Mutating a minibinder against ferredoxin–NADP reductase

The target is ferredoxin–NADP reductase from Oenococcus oeni.

Target sequence: MDNEIFDIAIIGAGPAGLFAQFYAGLRELKTALIEATPRIGGQITALYPEKTILDVAGFLGISGRDLVNELKLQTDLVDSKTFLNSEVTNLKKIASHFEIEINHHASFLAKSVIIASGNGSFSPRKIDVPGSSEAEQSGMLTYLLPGLSEVADKDFAVVGGGNTAVDYAVELIDHDCHVSLIHRRDNFRAMESSVTKLKNSRRTNFLTPMKITGLSPKKEKLEIELQSVPDGAVKRVSVDRLIGGFGFTASSRTINQWEEFPEQFNQGFLTNEAQMTSIAGIFAIGDASIYPGKSDLIATAFGEAPTAINQAVNYFDPDRGGPQHSTSLNKKEVFKHDRIKSRYNS

Starting binder sequence: SEKVTIRIEGDSPEALEKALYEILERALELGGEVYIEFEGNELTIEVEGLPKEALERIKELAEKIARETGVKVKIRIKEEK

Predicted complex (target, then binder):
């Protein structure tokens, strides 16, 4: 992360940000997608994954979950970086670049910035116990599921008592992990079918009622200190990873604390027809942008994203040339995807 | 400090989304911190970091939204330990 220079930093991994990341990949740009929460998809996947959306062009109705899954498939085909659980805490201009500060201390540079975050800052609710900062810095404490392709037989702990924690645990046991589920009460406030699935699995170890009192990252494992709630007895377990599943906290955007803070109207950033804000090189799309005649629709954001990307290129590299026609993109690696290849060769 | 817990249940995802956005927007305007979690088929919203009078205004907003949209809400104001 340090000393790396991106062409575009995209703040927010909702539908608008995901499409912008994919489109930038088609332009062969080096992008960073930065998401404050543990997951992509923004509010749709967190809040209404099964909601049918009727006004996304090309779909005769699509659920929020399925829409985000399709966008993720697109972003997986391009060479870009995604930084989850990463709040942008400051944005400042340094020479011809922007410095993007993450979580109050990590930073990197970008030639341009696209703000694609919606209302408020959505952050994971975090553990605050002795050793939690060190555990998070080491990567052994997170607030999101890891990539699931190589996690079989690893030991996870998940802490929390709601749908977030239970859903994490279910996904992990479905991928052949061992899961210690930690909660301060014996009962969970989650979908009954999911809790039953965990209780019926030999891969689940319930550590309840217990609370975490300390974390100690070791060479290869994280040691978790637990305290029994009824009697105070201390227990220690050792796991590969601990995942916090406490849902999300929303607070006022920290954007108003940035050194480079664009002009706002009605809590949106004013943009021109290029999606550029009052600050040259900073663009806004989706719910973050406002302009005369704006409709706050996913379809509108999907049109705004290519405009912002192409105008960002004009800003930092005007000699690069305009966007390619879609038919001239058929040699890219994305064209080799099985779904695309099958349709094309049948 | 005190918190208000609002549980919202409804058959319409659009009504739940509207209720969430209105409550969230008001709580953030007042400077509150908002916790959001799905609990089964219910949406739980906890608002804290506000004085009691502001939390009562959030409660009144949730009750108004329930009357206007038909979503069911259960509201509890709980003093922090």
């Amino acid at each position: 992360m340090d000393n790396e220079i991106f062409d575009i930093a995209i703040i927010g991994a909702g539908p608008a940000g995901l499409f912008a990341q994919f489109y930038a990949g088609l332009r062969e740009l080096k992008t960073a997608l930065i998401e404050a929460t543990p997951r992509i998809g923004g509010q749709i996947t967190a809040l209404y994954p099964e909601k049918t959306i009727l006004d996304v062009a090309g779909f005769l109705g699509i659920s929020g979950r399925d829409l985000v899954n399709e966008l993720k498939l697109q972003t997986d085909l391009v060479d870009s970086k995604t930084f989850l659980n990463s709040e942008v805490t400051n944005l400042k201009k340094i020479a011809s670049h922007f410095e993007i500060e993450i979580n109050h201390h990590a930073s990197f540079l970008a030639k341009s910035v696209i703000i694609a975050s919606g209302n408020g800052s959505f952050s994971p609710r975090k553990i605050d116990v002795p050793g939690s900062s060190e555990a998070e810095q080491s990567g052994m404490l997170t607030y999101l599921l890891p990539g699931l392709s190589e996690v079989a037989d690893k030991d996870f702990a998940v802490v929390g008592g709601g749908n977030t924690a239970v859903d994490y645990a279910v996904e992990l046991i479905d991928h052949d992990c061992h899961v210690s589920l930690i909660h301060r009460r014996d009962n969970f406030r989650a979908m009954e079918s999911s809790v039953t699935k965990l209780k019926n699995s030999r891969r689940t170890n319930f550590l309840t009622p217990m609370k975490i009192t300390g974390l100690s990252p070791k060479k290869e494992k994280l040691e978790i200190e637990l305290q029994s709630v009824p009697d105070g007895a201390v227990k220690r377990v050792s796991v590969d990873r601990l995942i916090g599943g406490f849902g999300f906290t929303a607070s006022s955007r920290t954007i108003n604390q940035w050194e480079e803070f664009p002009e706002q109207f009605n809590q949106g950033f004013l943009t021109n027809e290029a999606q550029m804000t009052s600050i040259a090189g900073i663009f806004a799309i989706g719910d973050a942008s406002i302009y005369p005649g704006k409709s706050d629709l996913i379809a509108t954001a999907f049109g705004e994203a290519p405009t912002a990307i192409n105008q960002a290129v004009n800003y930092f590299d005007p000699d690069r040339g305009g966007p390619q026609h879609s038919t001239s993109l058929n040699k890219k690696e994305v064209f080799k995807h099985d779904r695309i290849k099958s349709r094309y060769n049948s | 400090s005190e918190k208000v817990t609002i549980r919202i249940e409804g058959d319409s995802p659009e009504a739940l989304e509207k209720a969430l956005y209105e409550i969230l927007e008001r709580a953030l305007e007042l400077g509150g911190e908002v916790y959001i979690e799905f609990e089964g088929n219910e949406l739980t919203i906890e608002v804290e970091g506000l004085p009691k009078e502001a939390l009562e205004r959030i409660k009144e907003l949730a009750e108004k939204i329930a009357r206007e949209t038909g979503v069911k809400v259960k509201i509890r104001i709980k003093e922090e330990k």

All structures and changes in binding described here come from computation, not from experiment.

1. Y21L+F38W puts leucine in the binder's first helix and tryptophan in its second strand. The starting design cannot be placed reliably on the target, so the old residues' contacts are unknown. The pair scores below the start, which remains the incumbent. The variant's position is just as uncertain, leaving no contacts to explain the result.

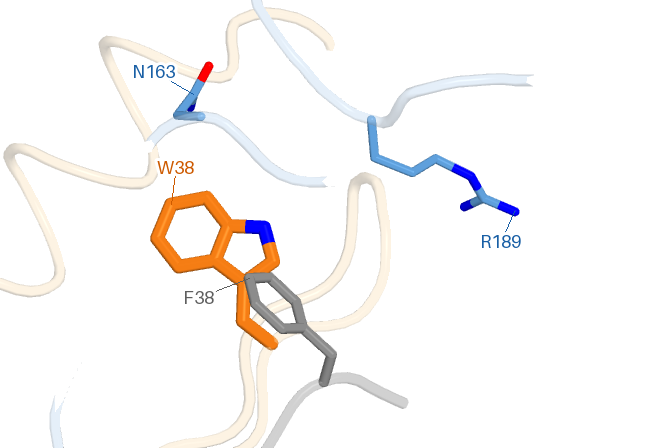
F38W near target Asn163 and Arg189, with the old binder overlaid on the new pose, the old side chain gray, the new one orange and target residues blue. Dashes in these pictures mark polar contacts in a single prediction; the description keeps to bonds found in a majority of the models.

2. L24F+F38W combines the same strand mutation with an aromatic ring in place of a first-helix leucine, again with no known contacts to start from. The result is a predicted loss. The added bulk yields no dependable binding mode, and the start is kept.

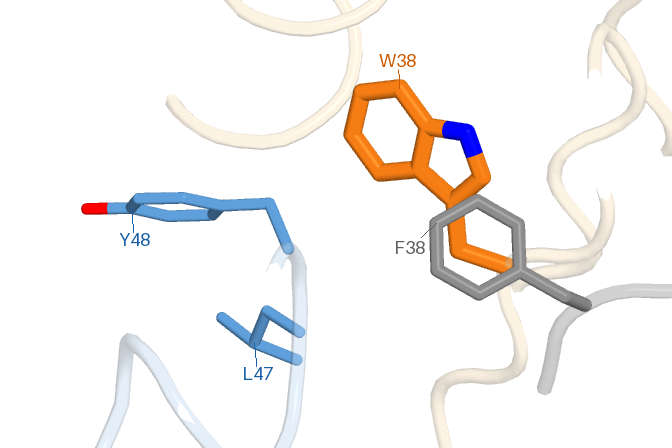
F38W beside target Leu47 and Tyr48, with the old binder superimposed on the new pose.

3. Y35F+F38W removes a hydroxyl and enlarges a ring, both at second-strand positions whose partners are unknown. It is predicted to weaken binding, and the binder still has no settled position. All three rejected pairs contain F38W, which casts suspicion on that mutation without isolating it.

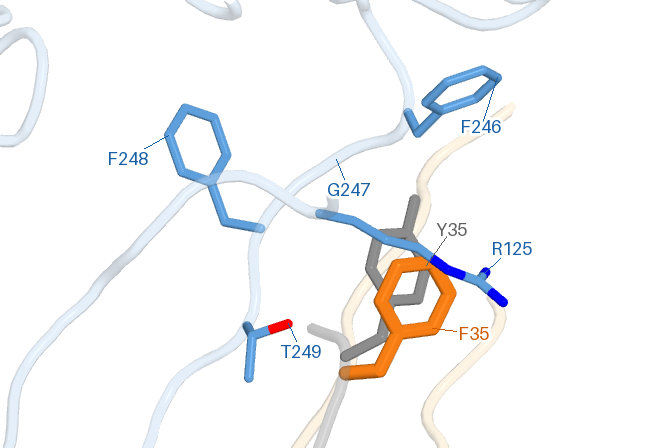
Y35F with target Arg125 and Phe246 through Thr249.

4. L24W+I36F+K59A adds aromatic side chains to the first helix and second strand and trims a second-helix lysine. None of the old residues has an assignable contact. This variant scores above the start and becomes the incumbent, now with a credible pose. Binder Trp24 rests against target Gly120, Phe122 and Ala250. Binder Phe36 meets target Leu47, Phe122 and Phe248, and its backbone hydrogen-bonds to that of Phe248, while binder Ala59 makes no lasting contact. The rings plausibly cover a hydrophobic patch and steady a pairing between binder and target strands, although the three mutations share the credit.

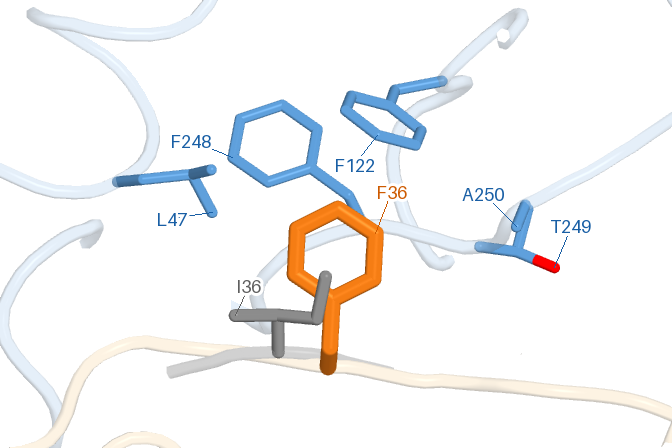
I36F among target Leu47, Phe122, Phe248, Thr249 and Ala250.

5. E29Y+A54V changes one residue in each helix, neither in regular contact with the target. A large predicted loss follows, and the incumbent stays. The variant no longer has a trustworthy pose, which the old contacts do not explain.

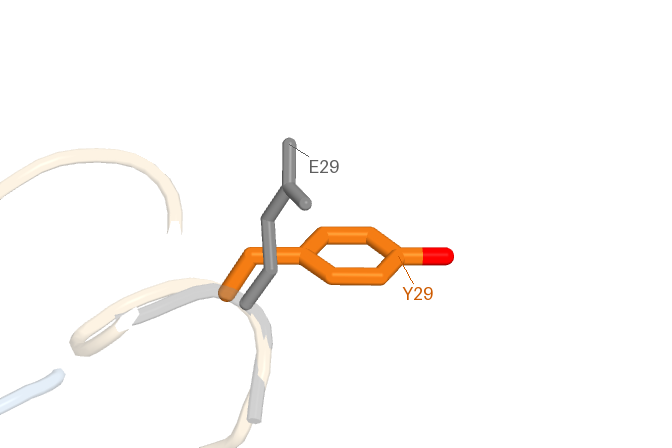
E29Y with the old binder overlaid on the new pose and no target residue near enough to draw.

6. W24M+V71I replaces the binder tryptophan lying against target Gly120, Phe122 and Ala250, along with a loop valine that has no steady partner. The pair scores below the incumbent and is dropped. Its placement becomes uncertain. Flexible methionine may fit the patch less well than a rigid ring, but the loop mutation could also be responsible.

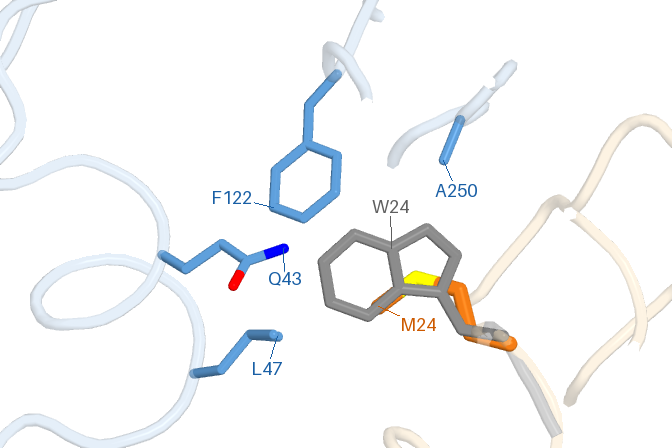
W24M near target Gln43, Leu47, Phe122 and Ala250, with the old binder laid over the new pose.

7. I8F+Y21W+E25R+E29Y alters one first-strand and three first-helix positions. Of these, only binder Tyr21 engages the target, hydrogen-bonding to Gln43 and touching Asn119. The set is predicted to weaken binding and is not kept. In a shifted pose, binder Trp21 contacts target Gln43, Leu47 and Asn119, and binder Tyr29 reaches target Gln267. Binder Arg25 hydrogen-bonds to target Asn119 and forms salt bridges with target Asp287 and Asp296. Meanwhile, binder Pro13 and Leu20 lose target Tyr48 and Leu47, respectively. Salt bridges must repay the cost of stripping water from their charges, so they may not offset the lost packing.

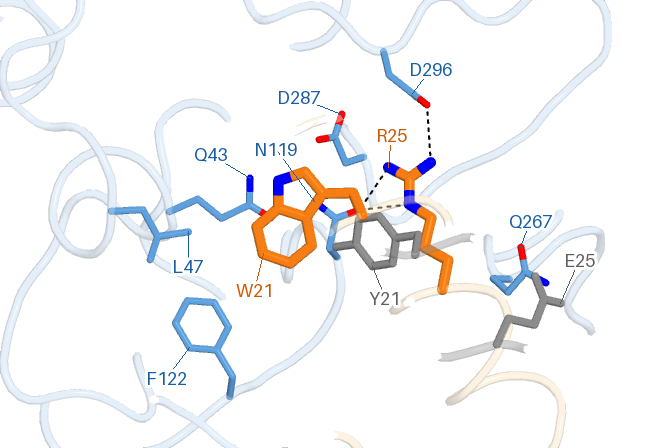
Y21W and E25R with target Gln43, Leu47, Asn119, Gln267, Asp287 and Asp296.

8. Y21W+Y35W+T44Y+A54V enlarges four side chains. Binder Tyr21 touches target Gln43 and Asn119, and binder Tyr35 lies against target Arg125 and Thr249, whereas the third-strand threonine and second-helix alanine have no persistent contacts. The variant scores far below the incumbent and is discarded. No reliable pose remains to interpret. It shares A54V with trial 5, but neither trial separates that mutation from its companions.

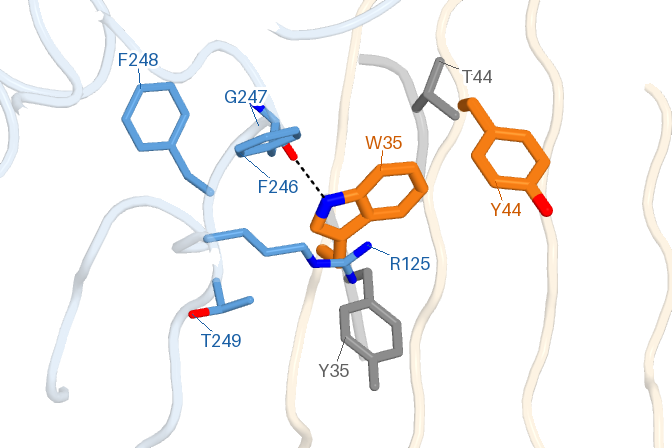
Y35W and T44Y with target Arg125 and Phe246 through Thr249.

9. W24L+E29Y restores leucine where the binder's tryptophan meets target Gly120, Phe122 and Ala250, and replaces an unengaged glutamate in the same helix. Predicted binding is essentially unchanged, so the incumbent stands. The pose shifts, with binder Leu24 keeping target Phe122 and binder Tyr29 finding target Gln267. Position 24 apparently does not require tryptophan, though gains and losses here may cancel.

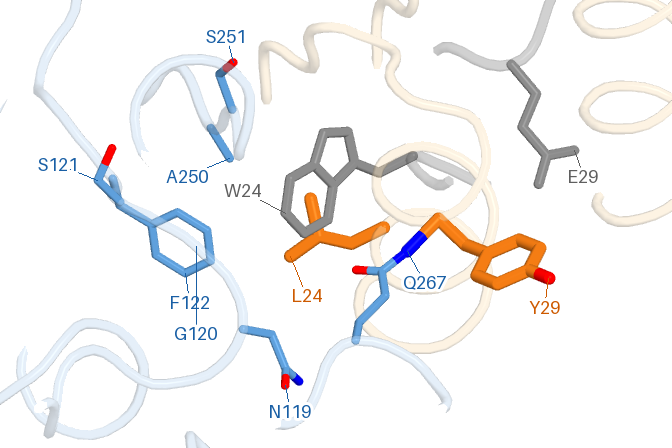
W24L and E29Y with target Gly120, Phe122, Ala250 and Gln267.

10. G10A+Y21W+E25R+E29Y+Y35W changes a loop glycine that grazes target Lys51, two unengaged helix glutamates and two tyrosines. Binder Tyr21 contacts target Gln43 and Asn119, and binder Tyr35 contacts target Arg125 and Thr249. The outcome is a predicted gain, and all five mutations enter the incumbent. As the pose moves, binder Trp21 spreads across target Gln43, Leu47, Asn119 and Phe122. Binder Arg25 hydrogen-bonds to target Asn119 and the Asp287 backbone, and joins binder Tyr29 against target Gln267. Binder Trp35 leans on target Arg125 and hydrogen-bonds to the backbone of target Phe246. The three helix mutations also appear in trial 7, so the different outcome points to G10A, Y35W or the omission of I8F.

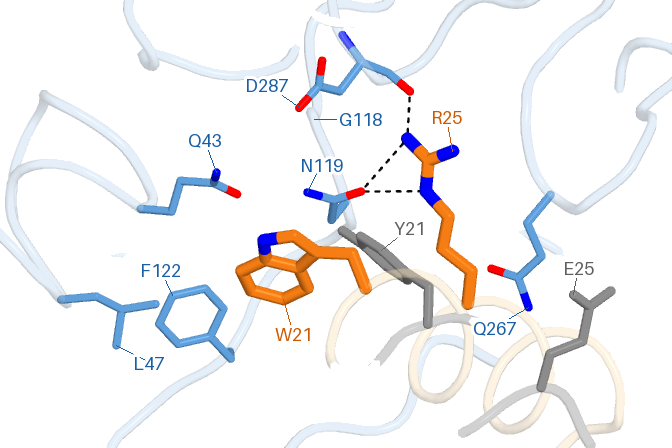
Y21W and E25R among target Gln43, Leu47, Asn119, Phe122, Gln267 and Asp287.

11. W35Y+F36W changes neighboring rings in the second strand. Binder Trp35 engages target Arg125 and Phe246, while binder Phe36 touches target Phe122 and Phe248 and pairs with the latter's backbone. Binding is predicted to weaken greatly, and the incumbent is retained. The variant cannot be placed with confidence. One possibility is that binder Trp36 crowds binder Trp24, since both positions face target Phe122.

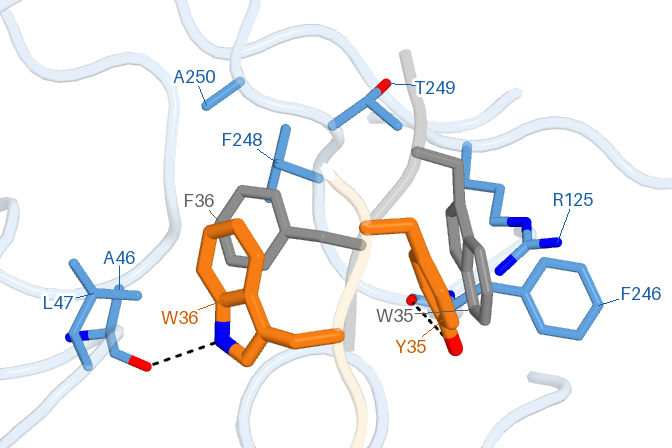
W35Y and F36W with target Leu47, Arg125, Phe246, Phe248 and Ala250.

12. W24V+R26N+G40H alters two first-helix residues and a loop glycine. Binder Trp24 touches target Phe122 and Ala250 and hydrogen-bonds to the target's Asn119 backbone. Binder Arg26 brushes target Gln267, and the backbone of binder Gly40 hydrogen-bonds to target Asn163. The trio scores below the incumbent and is set aside. Binder Val24 retains only target Phe122, binder Asn26 meets target Gln267, and binder His40 disengages. The backbone bond between binder Phe38 and target Asn163 also disappears, suggesting that glycine permits a loop shape that supports both bonds to Asn163.

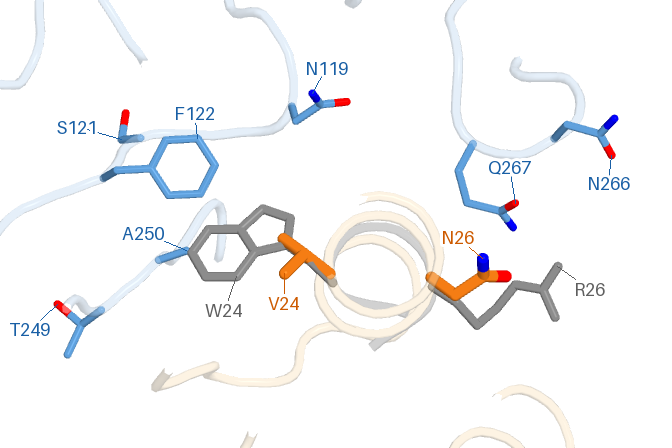
W24V and R26N with target Asn119, Phe122, Ala250, Asn266 and Gln267.

13. W24L+W35Y+F36W+T44Y repeats the mutations of trial 11 at the strand residues facing target Arg125, Phe246, Phe122 and Phe248. It also shrinks the tryptophan touching target Asn119, Phe122 and Ala250, and replaces a threonine that skims target Arg189. The set is predicted to strengthen binding and becomes the incumbent. Binder Tyr35 lies along target Arg125 and Phe246 through Thr249, hydrogen-bonding to the Phe246 backbone. Binder Trp36 keeps the strand pairing and covers target Leu47, Phe122 and Phe248 through Ala250. Binder Leu24 touches target Phe122, while binder Tyr44 has no stable partner. The contrast with trial 11 suggests that leucine makes room for the new tryptophan, although T44Y may contribute indirectly.

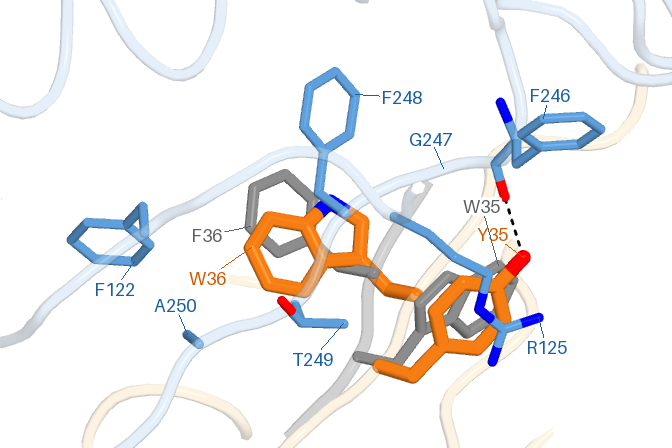
W35Y and F36W beside target Phe122, Arg125 and Phe246 through Ala250.

14. L28Q+Y35Q substitutes glutamine for a first-helix leucine resting on target Ala250 and Ser251, and for the strand tyrosine spanning target Arg125 and Phe246 through Thr249. The predicted loss is large, and neither mutation is kept. Binder Gln28 forms hydrogen bonds with the backbone of target Ser251 and Arg253, but binder Gln35 makes only glancing contacts. The new polar bonds probably cannot replace the packing of a leucine and a broad ring, though each position's share is unknown.

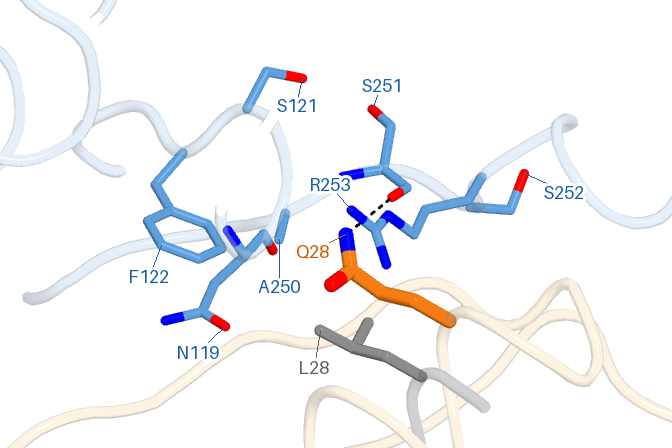
L28Q near target Phe122 and Ala250 through Arg253.

15. A54V alone enlarges a second-helix residue with no sustained target contact. It scores slightly above the incumbent and is carried forward. The valine does not engage the target either, so contacts cannot explain the small predicted gain, which might reflect packing within the binder. The large losses in trials 5 and 8 therefore seem to depend on the other mutations or the earlier background.

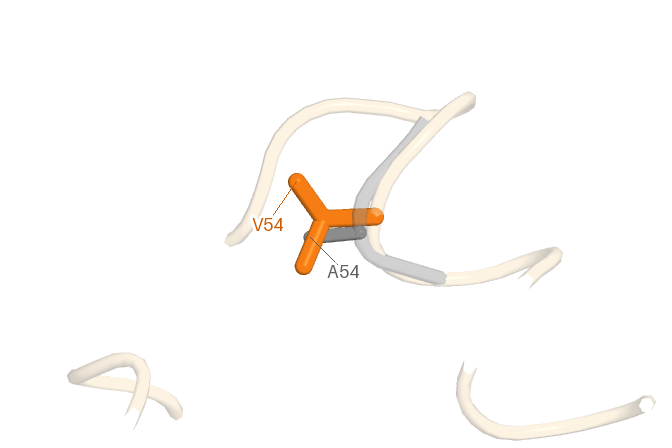
A54V with the old binder superimposed on the new pose and no target residue within drawing range.

16. R25H+Y29E replaces a first-helix arginine that now only grazes target Asn119 and a nearby tyrosine touching target Asn266. The variant scores about level with the incumbent, which stays. Binder His25 has no consistent partner, binder Glu29 brushes target Gln267, and binder Glu37 gains hydrogen bonds to the backbone of target Asn163 and Thr164. Either the two old side chains contribute little here, or the new bonds compensate.

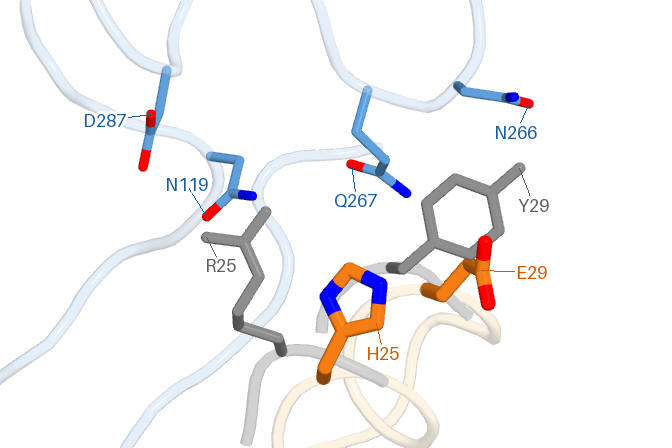
R25H and Y29E with target Asn119, Asn266, Gln267 and Asp287.

17. F38L removes the ring from a second-strand residue that lies against target Asn163 and shares a backbone hydrogen bond with it. This single mutation is predicted to weaken binding sharply and is rejected. Binder Leu38 preserves both interactions, so the contacts do not account for the drop. Phenylalanine may instead support the binder's own fold and hold the strand in position.

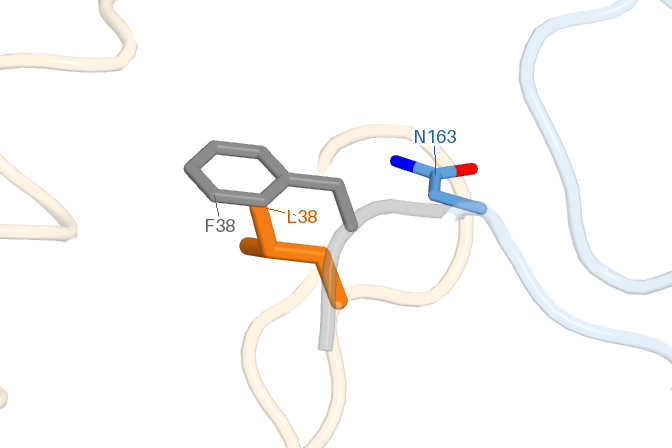
F38L next to target Asn163.

The best design is the incumbent from trial 15, which scores far above the start and has a predicted interface of moderate confidence. It carries G10A+Y21W+E25R+E29Y+I36W+T44Y+A54V+K59A, with binder Leu24 and Tyr35 back to their starting identities.

Final binder sequence: SEKVTIRIEADSPEALEKALWEILRRALYLGGEVYWEFEGNELYIEVEGLPKEVLERIAELAEKIARETGVKVKIRIKEEK

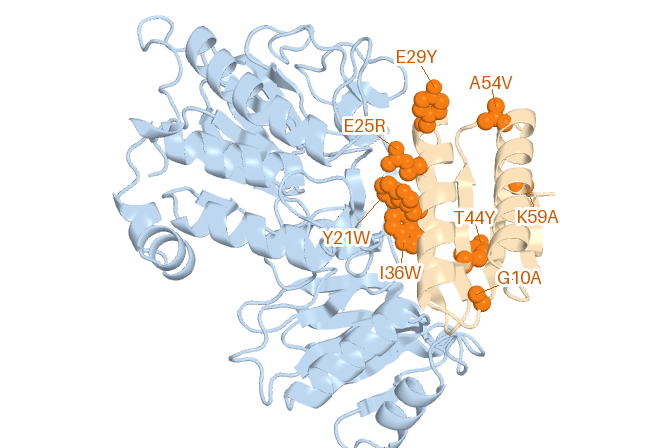
The whole final complex, with the target pale blue, the binder pale orange and side chains that differ from the start shown as orange spheres.

The predictions favor a binder that lays its second strand along the target, with backbone hydrogen bonds from binder Val34 to target Ala250, from binder Trp36 to target Phe248, and from binder Phe38 and Gly40 to target Asn163. On that strand, they favor tyrosine at 35 against target Arg125 and Phe246, a large aromatic at 36 against target Phe122 and Phe248, and phenylalanine at 38, the only one of these preferences tested alone. Binder Glu39 adds a modelled salt bridge to target Arg189. In the first helix, binder leucines at 24 and 28 supply hydrophobic cover for target Phe122 and Ala250, while positions 25 and 29 appear more tolerant.

The predictions disfavor leucine at binder position 38 and, on the less direct evidence of combined mutations, glutamines at 28 and 35, replacement of Gly40, and tryptophans at both 24 and 36. Extra salt bridges or hydrogen bonds do not ensure a predicted gain, and a large side chain is best judged together with its neighbors.